Shaping a minibinder against EpsM

A phenylalanine sits near the end of the target's chain, the lone aromatic ring on a strand it shares with an arginine, two valines and a histidine. The target is the putative acetyltransferase EpsM, and the binder is a 73-residue protein with three helices. All structures and binding outcomes here are computed predictions, and none has been measured.

Target sequence: MKQVVILGAGGLGRQALAQLQVDRSHGIDWVIAGFLDERGPEVVPEVLYYPWLGYPDSFEPQSGHIFVAAVGDPSSRERQVLPLLEKGAQFISVRTRTELGARTSYGSTFFGYDVSSGVDCRIGSYSFIDQQTMLGHDVVIGDFVHIAPRCLLAGHVNVEKGAVINSGAMISRGVTIGEGAVVGMGAVVFKDVPPGATVVGNPARVVFHR

Starting binder: DYMTEDEFDRYLAQYSDNPEAAEALRKGYRNSRAAAAASSGSSDDWSSDSDGSGSDSDDELEKALRLIFYDDY

Structure prediction before any mutation:
Amino acid sequence: MKQVVILGAGGLGRQALAQLQVDRSHGIDWVIAGFLDERGPEVVPEVLYYPWLGYPDSFEPQSGHIFVAAVGDPSSRERQVLPLLEKGAQFISVRTRTELGARTSYGSTFFGYDVSSGVDCRIGSYSFIDQQTMLGHDVVIGDFVHIAPRCLLAGHVNVEKGAVINSGAMISRGVTIGEGAVVGMGAVVFKDVPPGATVVGNPARVVFHR
Amino acid sequence: DYMTEDEFDRYLAQYSDNPEAAEALRKGYRNSRAAAAASSGSSDDWSSDSDGSGSDSDDELEKALRLIFYDDY
């Protein structure tokens, strides 16, 4: 039986643990082994009854291990995922209570509770799409994207690698969220967001650009 | 396409109980806007005669961004 290793033991890691514990595959396809976290063993609360298994950059995946990425910040997530991938780690998708539309494809992405999509979406790997987010039809989500809870992405929205969309944001039809861009909590986005830009407000306006 | 300084100040007013984060965001906004203006038409290759603490300003901005605009991770 496969053993799930959770990358990240912060709030998202603990959310991922709780969801994995009630997933239909738990005890059938896999069991949960524990956490990797670069901050060391102290960050894993004893009350969880799952161990810290090591640091992400030095952990040696074994043949029975499968991985879930639960690091919030996309650049930190990528930095921690890549050494594991170089060592042959296999990352999985988690879709406990997800309703993805017809012909939608996805990679090794974590879907929180009650995430839904329209038809014909394309969703990458190593992304985290948190609970109650709704994607329209023909939405494209890149790799290493983070979408916080309760976002609304209209049809044909494109979210590029490394972007962060914070809780409660609404993205208008056909908008592109550029690579590494950040959409602030509750923002309503009517126009493309340039790569590296941070937008906030309704209507969303640029407040930073890297 | 930048939010104006007055608009951003009004936006930040809602964070009156975290003045350190609000000040970091104002500084980041002003720096970002100044960099954008410089790239549009001025001679911009100043010798970096200030100390090397520019990355410290970016760290403070990132902390403030995480505190105010991001979910709890």
């Amino acid at each position: 039986m496969k053993q799930v290793v959770i990358l990240g033991a912060g709030g998202l890691g603990r959310q991922a643990l709780a969801q994995l514990q009630v997933d239909r595959s738990h005890g059938i396809d896999w069991v949960i082994a524990g956490f990797l976290d670069e901050r060391g063993p102290e960050v894993v609360p004893e009350v969880l009854y799952y161990p810290w298994l090591g640091y992400p950059d030095s952990f040696e995946p074994q043949s029975g291990h499968i991985f879930v990425a639960a690091v919030g910040d996309p650049s930190s997530r990528e930095r921690q995922v890549l050494p594991l991938l170089e060592k042959g780690a296999q990352f999985i998708s988690v879709r406990t209570r997800t309703e993805l539309g017809a012909r939608t494809s996805y990679g090794s992405t974590f879907f929180g509770y009650d995430v839904s999509s329209g038809v014909d979406c394309r969703i990458g790997s190593y992304s985290f799409i948190d609970q109650q987010t709704m994607l329209g039809h023909d939405v494209v989500i890149g790799d290493f994207v983070h979408i916080a809870p309760r976002c609304l992405l209209a049809g044909h929205v494109n979210v590029e690698k490394g972007a962060v969309i914070n809780s409660g944001a609404m993205i208008s039809r056909g908008v592109t969220i550029g690579e590494g861009a950040v959409v602030g909590m509750g923002a309503v986005v009517f126009k493309d967001v340039p790569p590296g830009a941070t937008v906030v407000g309704n209507p969303a306006r640029v407040v930073f650009h890297r | 396409d930048y939010m104006t300084e007055d608009e951003f100040d009004r936006y930040l007013a809602q964070y009156s109980d975290n003045p350190e984060a609000a000040e970091a965001l104002r500084k980041g906004y002003r720096n970002s806007r100044a960099a954008a203006a410089a790239s549009s038409g001025s001679s911009d290759d100043w010798s970096s005669d200030s100390d090397g603490s520019g990355s410290d300003s970016d760290d403070e901005l990132e902390k403030a961004l995480r505190l105010i605009f991001y979910d709890d991770y």

That phenylalanine is the target's Phe208. The binder starts with its N-terminus along the same strand, its second and third helices against the ring, and its tail reaching toward the target's Leu12 and His146. Each round makes substitutions in the incumbent, the best design so far.

1. The opening round tries S32Y+E62S+Y70Q. The binder's Ser32 touches Phe208 and hydrogen-bonds to the target's His209 backbone, Glu62 forms a salt bridge with the target's Arg210, and Tyr70 rests on its Val164 and Val182. The predicted interface is plausibly less stable, and the incumbent stays. The variant cannot be placed reliably. Crowding at position 32, a lost charge pair or reduced nonpolar contact could each contribute.

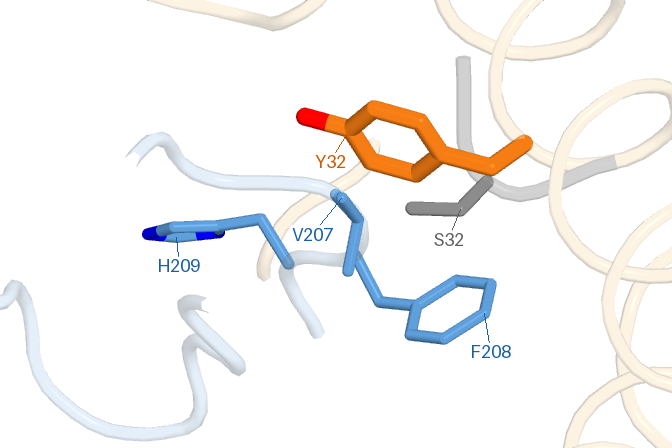
S32Y beside the target's Val207, Phe208 and His209, with the old side chain gray, the new one orange and target residues blue. In every panel, a dashed line is a polar contact in that particular model; a bond that most other predictions lack is treated as absent in the text.

2. Next comes Y2F+Y29A+D71E. The binder's Tyr2 lies on the target's Val206, Tyr29 covers Val207, and Asp71 touches Ala148 and hydrogen-bonds to Ser167. The variant shows poorer predicted binding and is dropped. Its position on the target is uncertain. Stripping the ring from position 29 may uncover Val207, though the other changes could matter too.

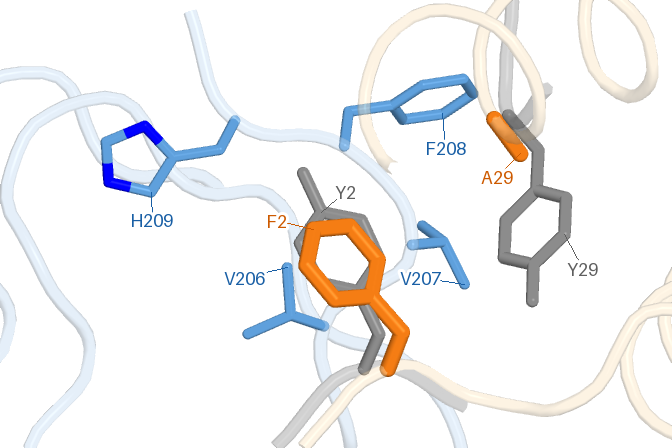
Y2F and Y29A beside the target's Val206 through His209.

3. The binder is changed by Y2W+G28A+L61V. Its Tyr2 meets Val206 and makes a backbone hydrogen bond to the target's Arg205, while Gly28 grazes Phe208 and Leu61 leans on it. Predicted binding improves, making this the incumbent. Trp2 keeps the hydrogen bond and spreads from Val206 to His209, Ala28 brings a methyl group against Phe208, and Val61 retains its contact. Broader nonpolar coverage probably helps, though no substitution is tested alone.

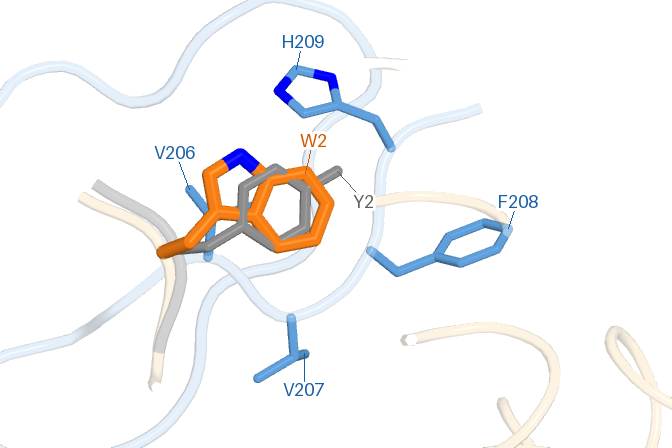
Y2W beside the target's Val206 through His209.

4. D58N removes a charge from the third helix, where Asp58 has no lasting target contact. The modelled interface is plausibly as stable as before, so Asp58 stays. Asn58 finds no partner either, and a new salt bridge between the binder's Asp1 and the target's Lys191 brings no evident benefit.

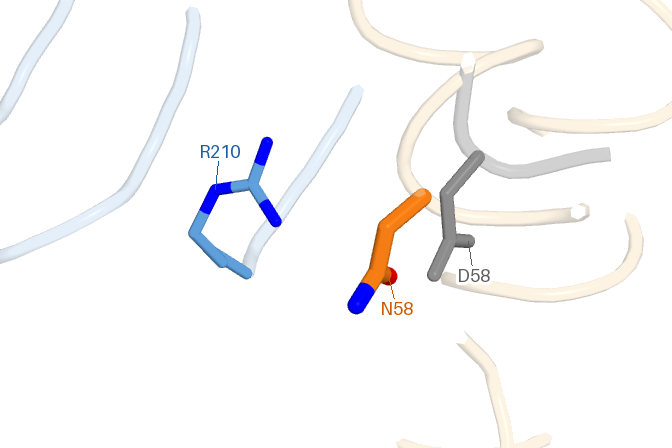
D58N near the target's Arg210.

5. This round tries D1E+S32I+F69G. The binder's Asp1 pairs backbone to backbone with Val206, Ser32 meets Phe208 and His209, and Phe69 touches the target's Val200 while its backbone bonds to Asn166. The variant shows poorer computed binding and is set aside. No dependable arrangement emerges. Glycine may leave a hollow where the ring was, and isoleucine may crowd serine's small space.

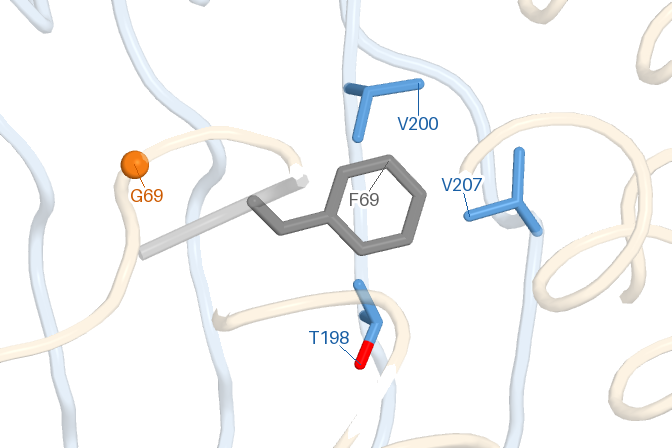
F69G near the target's Thr198, Val200 and Val207, with the variant laid onto the earlier design's pose.

6. D1S+M3F+E7L alters the N-terminal end. The binder's Asp1 and Met3 pair with the Val206 backbone, Met3 nestles among Val200, Arg205 and Val207, and Glu7 forms a salt bridge with Arg205. Predicted binding suffers badly, and the incumbent holds. The complex is too uncertain to inspect, but leucine cannot pair with a charge, and a rigid ring may not fit where methionine bends.

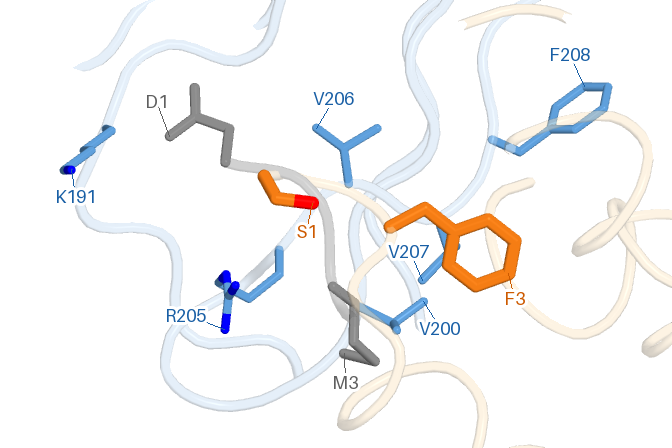
M3F and D1S near the target's Lys191, Val200 and Arg205 through Phe208, with the variant laid onto the earlier design's pose.

7. D1F+Y70W+Y73S touches both ends of the binder. Asp1 pairs with Val206, Tyr70 lies on Val164 and Val182, and Tyr73 meets the target's Gly11, Leu12, Asp130 and Pro149. The predicted interface is plausibly less stable, so nothing carries forward. With no trustworthy placement, added bulk at positions 1 and 70 cannot be separated from the lost ring at 73.

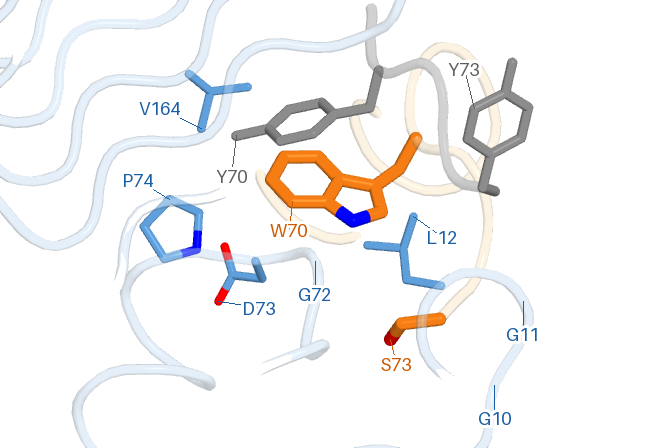
Y70W and Y73S near target residues including Gly11, Leu12 and Val164.

8. Next is L25A+E62D+L65N. In the incumbent, Leu25 has no persistent target contact, Glu62 sits near the like charge of the target's Asp73, and Leu65 touches Phe208. The variant shows better predicted binding and takes over. Ala25 now meets Phe208, Asp62 forms a salt bridge with Arg210, and Asn65 touches Val182 and Phe208 while hydrogen-bonding to the target's Thr198. The binder's Phe8 and Tyr29 also reach Phe208 and Asp58 reaches Arg210, although Arg66 loses its salt bridge to the target's Asp73. Together, the smaller side chains may let the helices close around the ring.

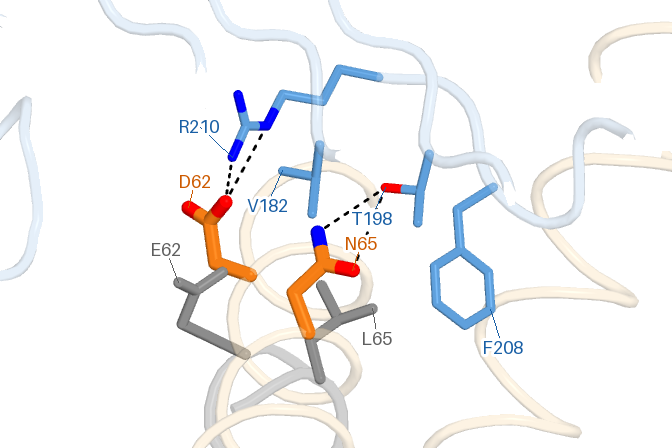
L65N and E62D among the target's Val182, Thr198, Phe208 and Arg210.

9. The binder is changed by D17F+A36D+Y70G, at positions that have no regular target contact in the incumbent. There is no net effect on predicted binding, and the variant is not kept. The new residues also stay clear of the target, while the binder's Phe69 trades Thr198 for the target's Met185. Tyr70's ring appears dispensable by now.

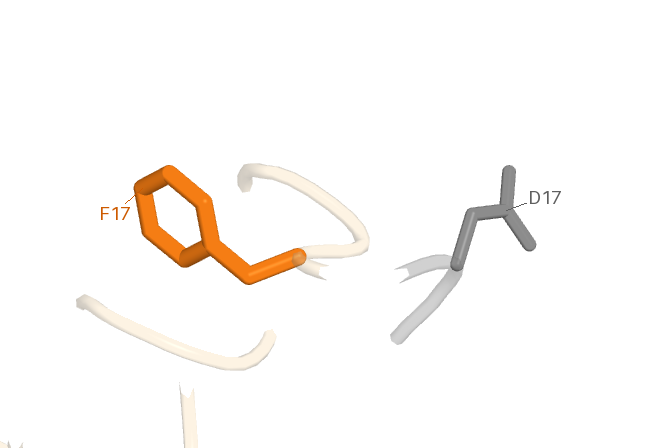
D17F, with the old binder laid onto the new pose and no target residue close enough to draw.

10. This round tries E7R+D58E+I68F. The binder's Glu7 pairs with Arg205, Asp58 rests against Arg210, and Ile68 has no consistent partner. The modelled interface is plausibly much less stable, and the incumbent stays. No credible placement is found. Turning a salt bridge into facing positive charges is the obvious suspect, although the bulkier Phe68 could contribute.

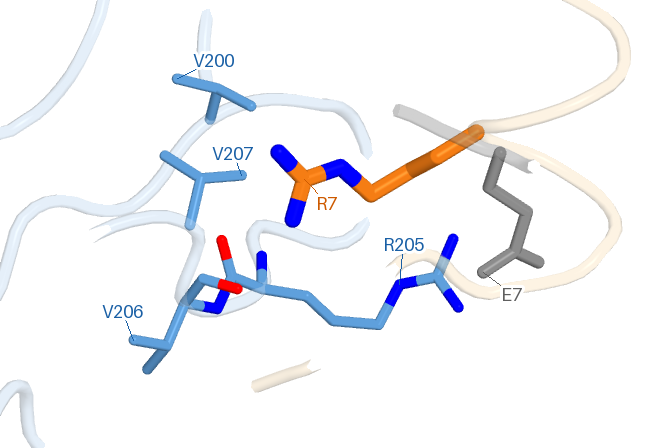
E7R near the target's Val200 and Arg205 through Val207, with the variant laid onto the earlier design's pose.

11. Y29H replaces the binder's tyrosine that covers Val207 and Phe208. The variant shows poorer predicted binding, so Tyr29 remains. His29 reaches the same residues, but Ala25 loses Phe208 and Phe69 loses Val182. A smaller, more polar ring probably supports this greasy patch less well.

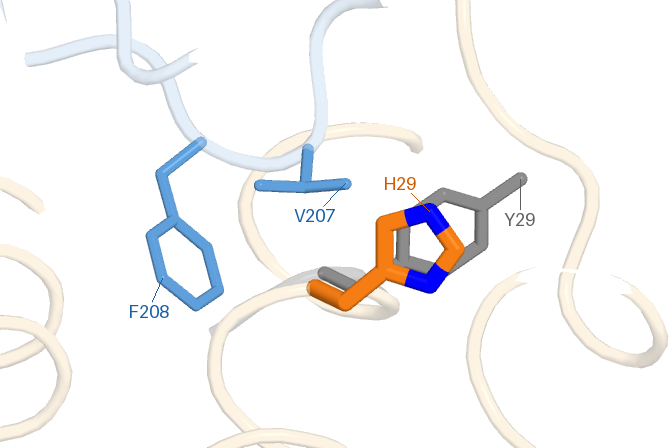
Y29H beside the target's Val207 and Phe208.

12. The binder is changed by A36D+A37K+Y70G, none at a position that steadily meets the target. Computed binding improves, giving a new incumbent. The new residues make no lasting contacts, and Phe69 loses Thr198, so the contacts do not explain the gain. The difference from round 9 is having A37K in place of D17F.

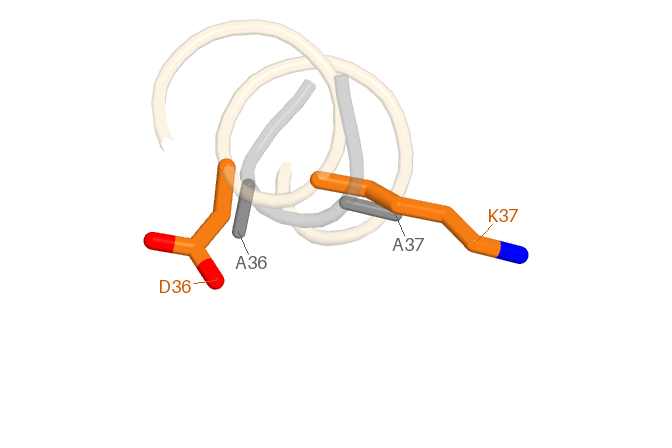
A36D and A37K, with no target residue close enough to draw.

13. D58N returns, now that the binder's Asp58 lies against Arg210. The predicted interface is plausibly as stable as before, and Asp58 is retained. Asn58 keeps the contact, suggesting that it does not depend on charge.

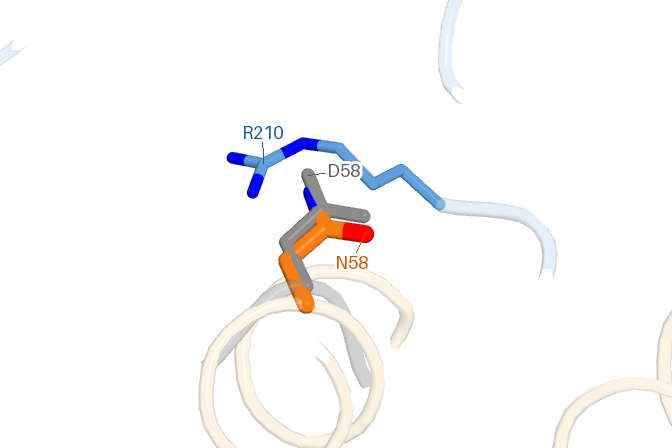
D58N beside the target's Arg210.

14. Next comes M3F+E7L+D72E. The binder's Met3 sits among Val200, Arg205 and Val207, Glu7 pairs with Arg205, and Asp72 only brushes Gly11, Leu12 and His146. The variant shows far poorer predicted binding and is discarded. Its placement is unresolved. M3F+E7L also appears in round 6, which points to that pair without separating its members.

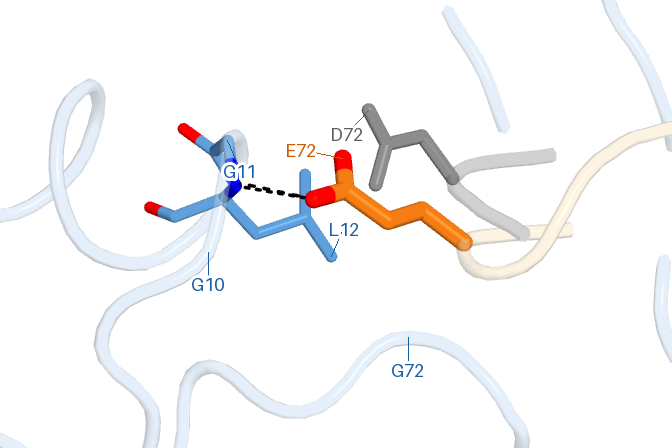
D72E near the target's Gly10, Gly11, Leu12 and Gly72.

15. The binder is changed by M3E alone, at the methionine lying against Val200, Arg205 and Val207. Predicted binding falls sharply, and Met3 stays. The variant has no reliable position on the target. Even with Arg205 nearby, a carboxylate probably pays too much to shed water between valines.

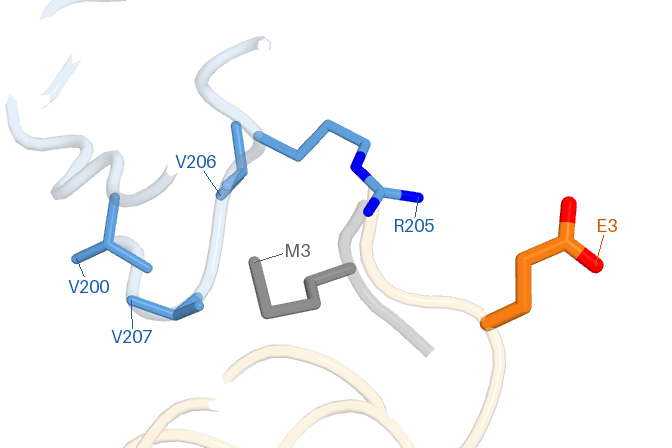
M3E near the target's Val200 and Arg205 through Val207, with the variant laid onto the earlier design's pose.

16. N65R lengthens the binder residue that touches Val182 and Phe208 and hydrogen-bonds to Thr198. The modelled interface is plausibly less stable, so Asn65 is kept. Arg65 holds on to Val182 and Thr198 and adds a bond to the target's Gly196 backbone, but both it and Ala25 lose Phe208. That loss, and a positive charge beside Arg210, likely outweigh the new bond.

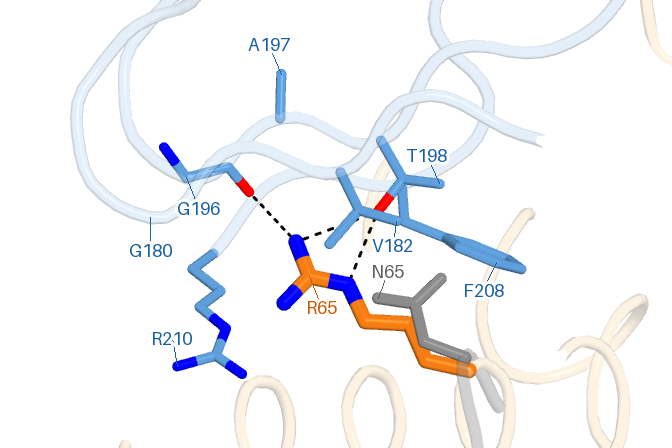
N65R among target residues including Val182, Gly196, Thr198, Phe208 and Arg210.

17. I68L reshapes the binder's Ile68, which has no sustained target contact. The variant shows better predicted binding and becomes the incumbent. Leu68 reaches Phe208, probably because branching farther from the backbone puts its methyl groups within range of the ring.

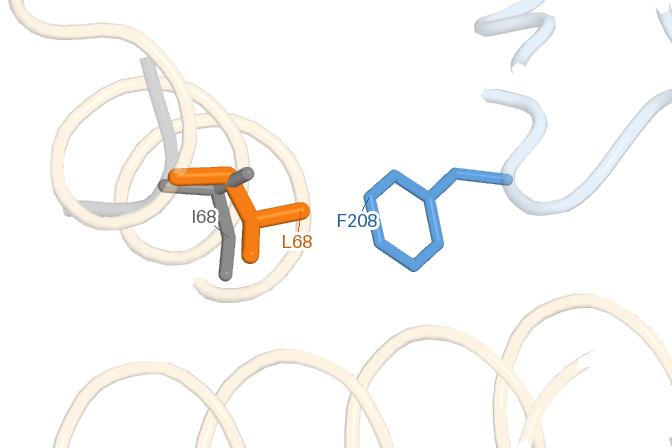
I68L beside the target's Phe208.

The best design overall carries Y2W+L25A+G28A+A36D+A37K+L61V+E62D+L65N+I68L+Y70G. Its predicted binding is far better than the starting binder's, and its interface is modelled with confidence.

Final binder: DWMTEDEFDRYLAQYSDNPEAAEAARKAYRNSRAADKASSGSSDDWSSDSDGSGSDSDDEVDKANRLLFGDDY

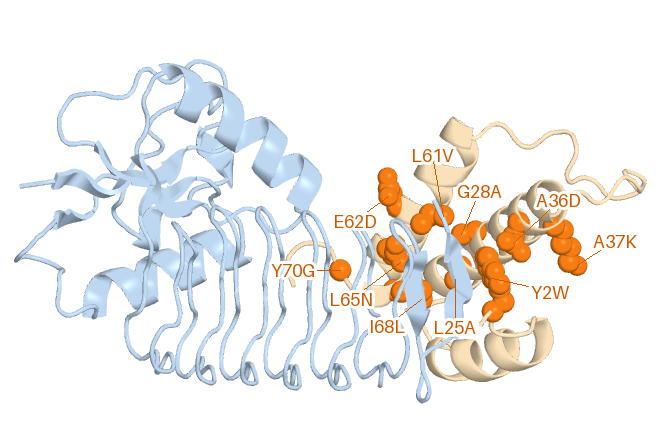
The final complex, with the target pale blue, the binder pale orange and side chains that differ from the start as orange spheres.

The predictions favor a binder that encloses the target's Phe208. Large aromatics at binder positions 2, 8 and 29 cover both it and Val207, while Ala25, Ala28, Ser32, Val61, Ala64 and Leu68 fill in around it. Nearby, Phe69 spans the target's Val182, Met185 and Val200.

Along the target's strand, they favor backbone pairing with Val206 and a flexible, nonpolar methionine at binder position 3. Acids at positions 7 and 62 answer the target's Arg205 and Arg210, and a compact polar residue at 65 bonds to Thr198 while still touching Phe208. Position 58 accepts aspartate or asparagine.

The predictions argue most clearly against an acid at position 3, histidine at 29 and arginine at 65. Giving up Glu7 or enlarging Ser32 also looks risky, though those changes are only tested alongside others.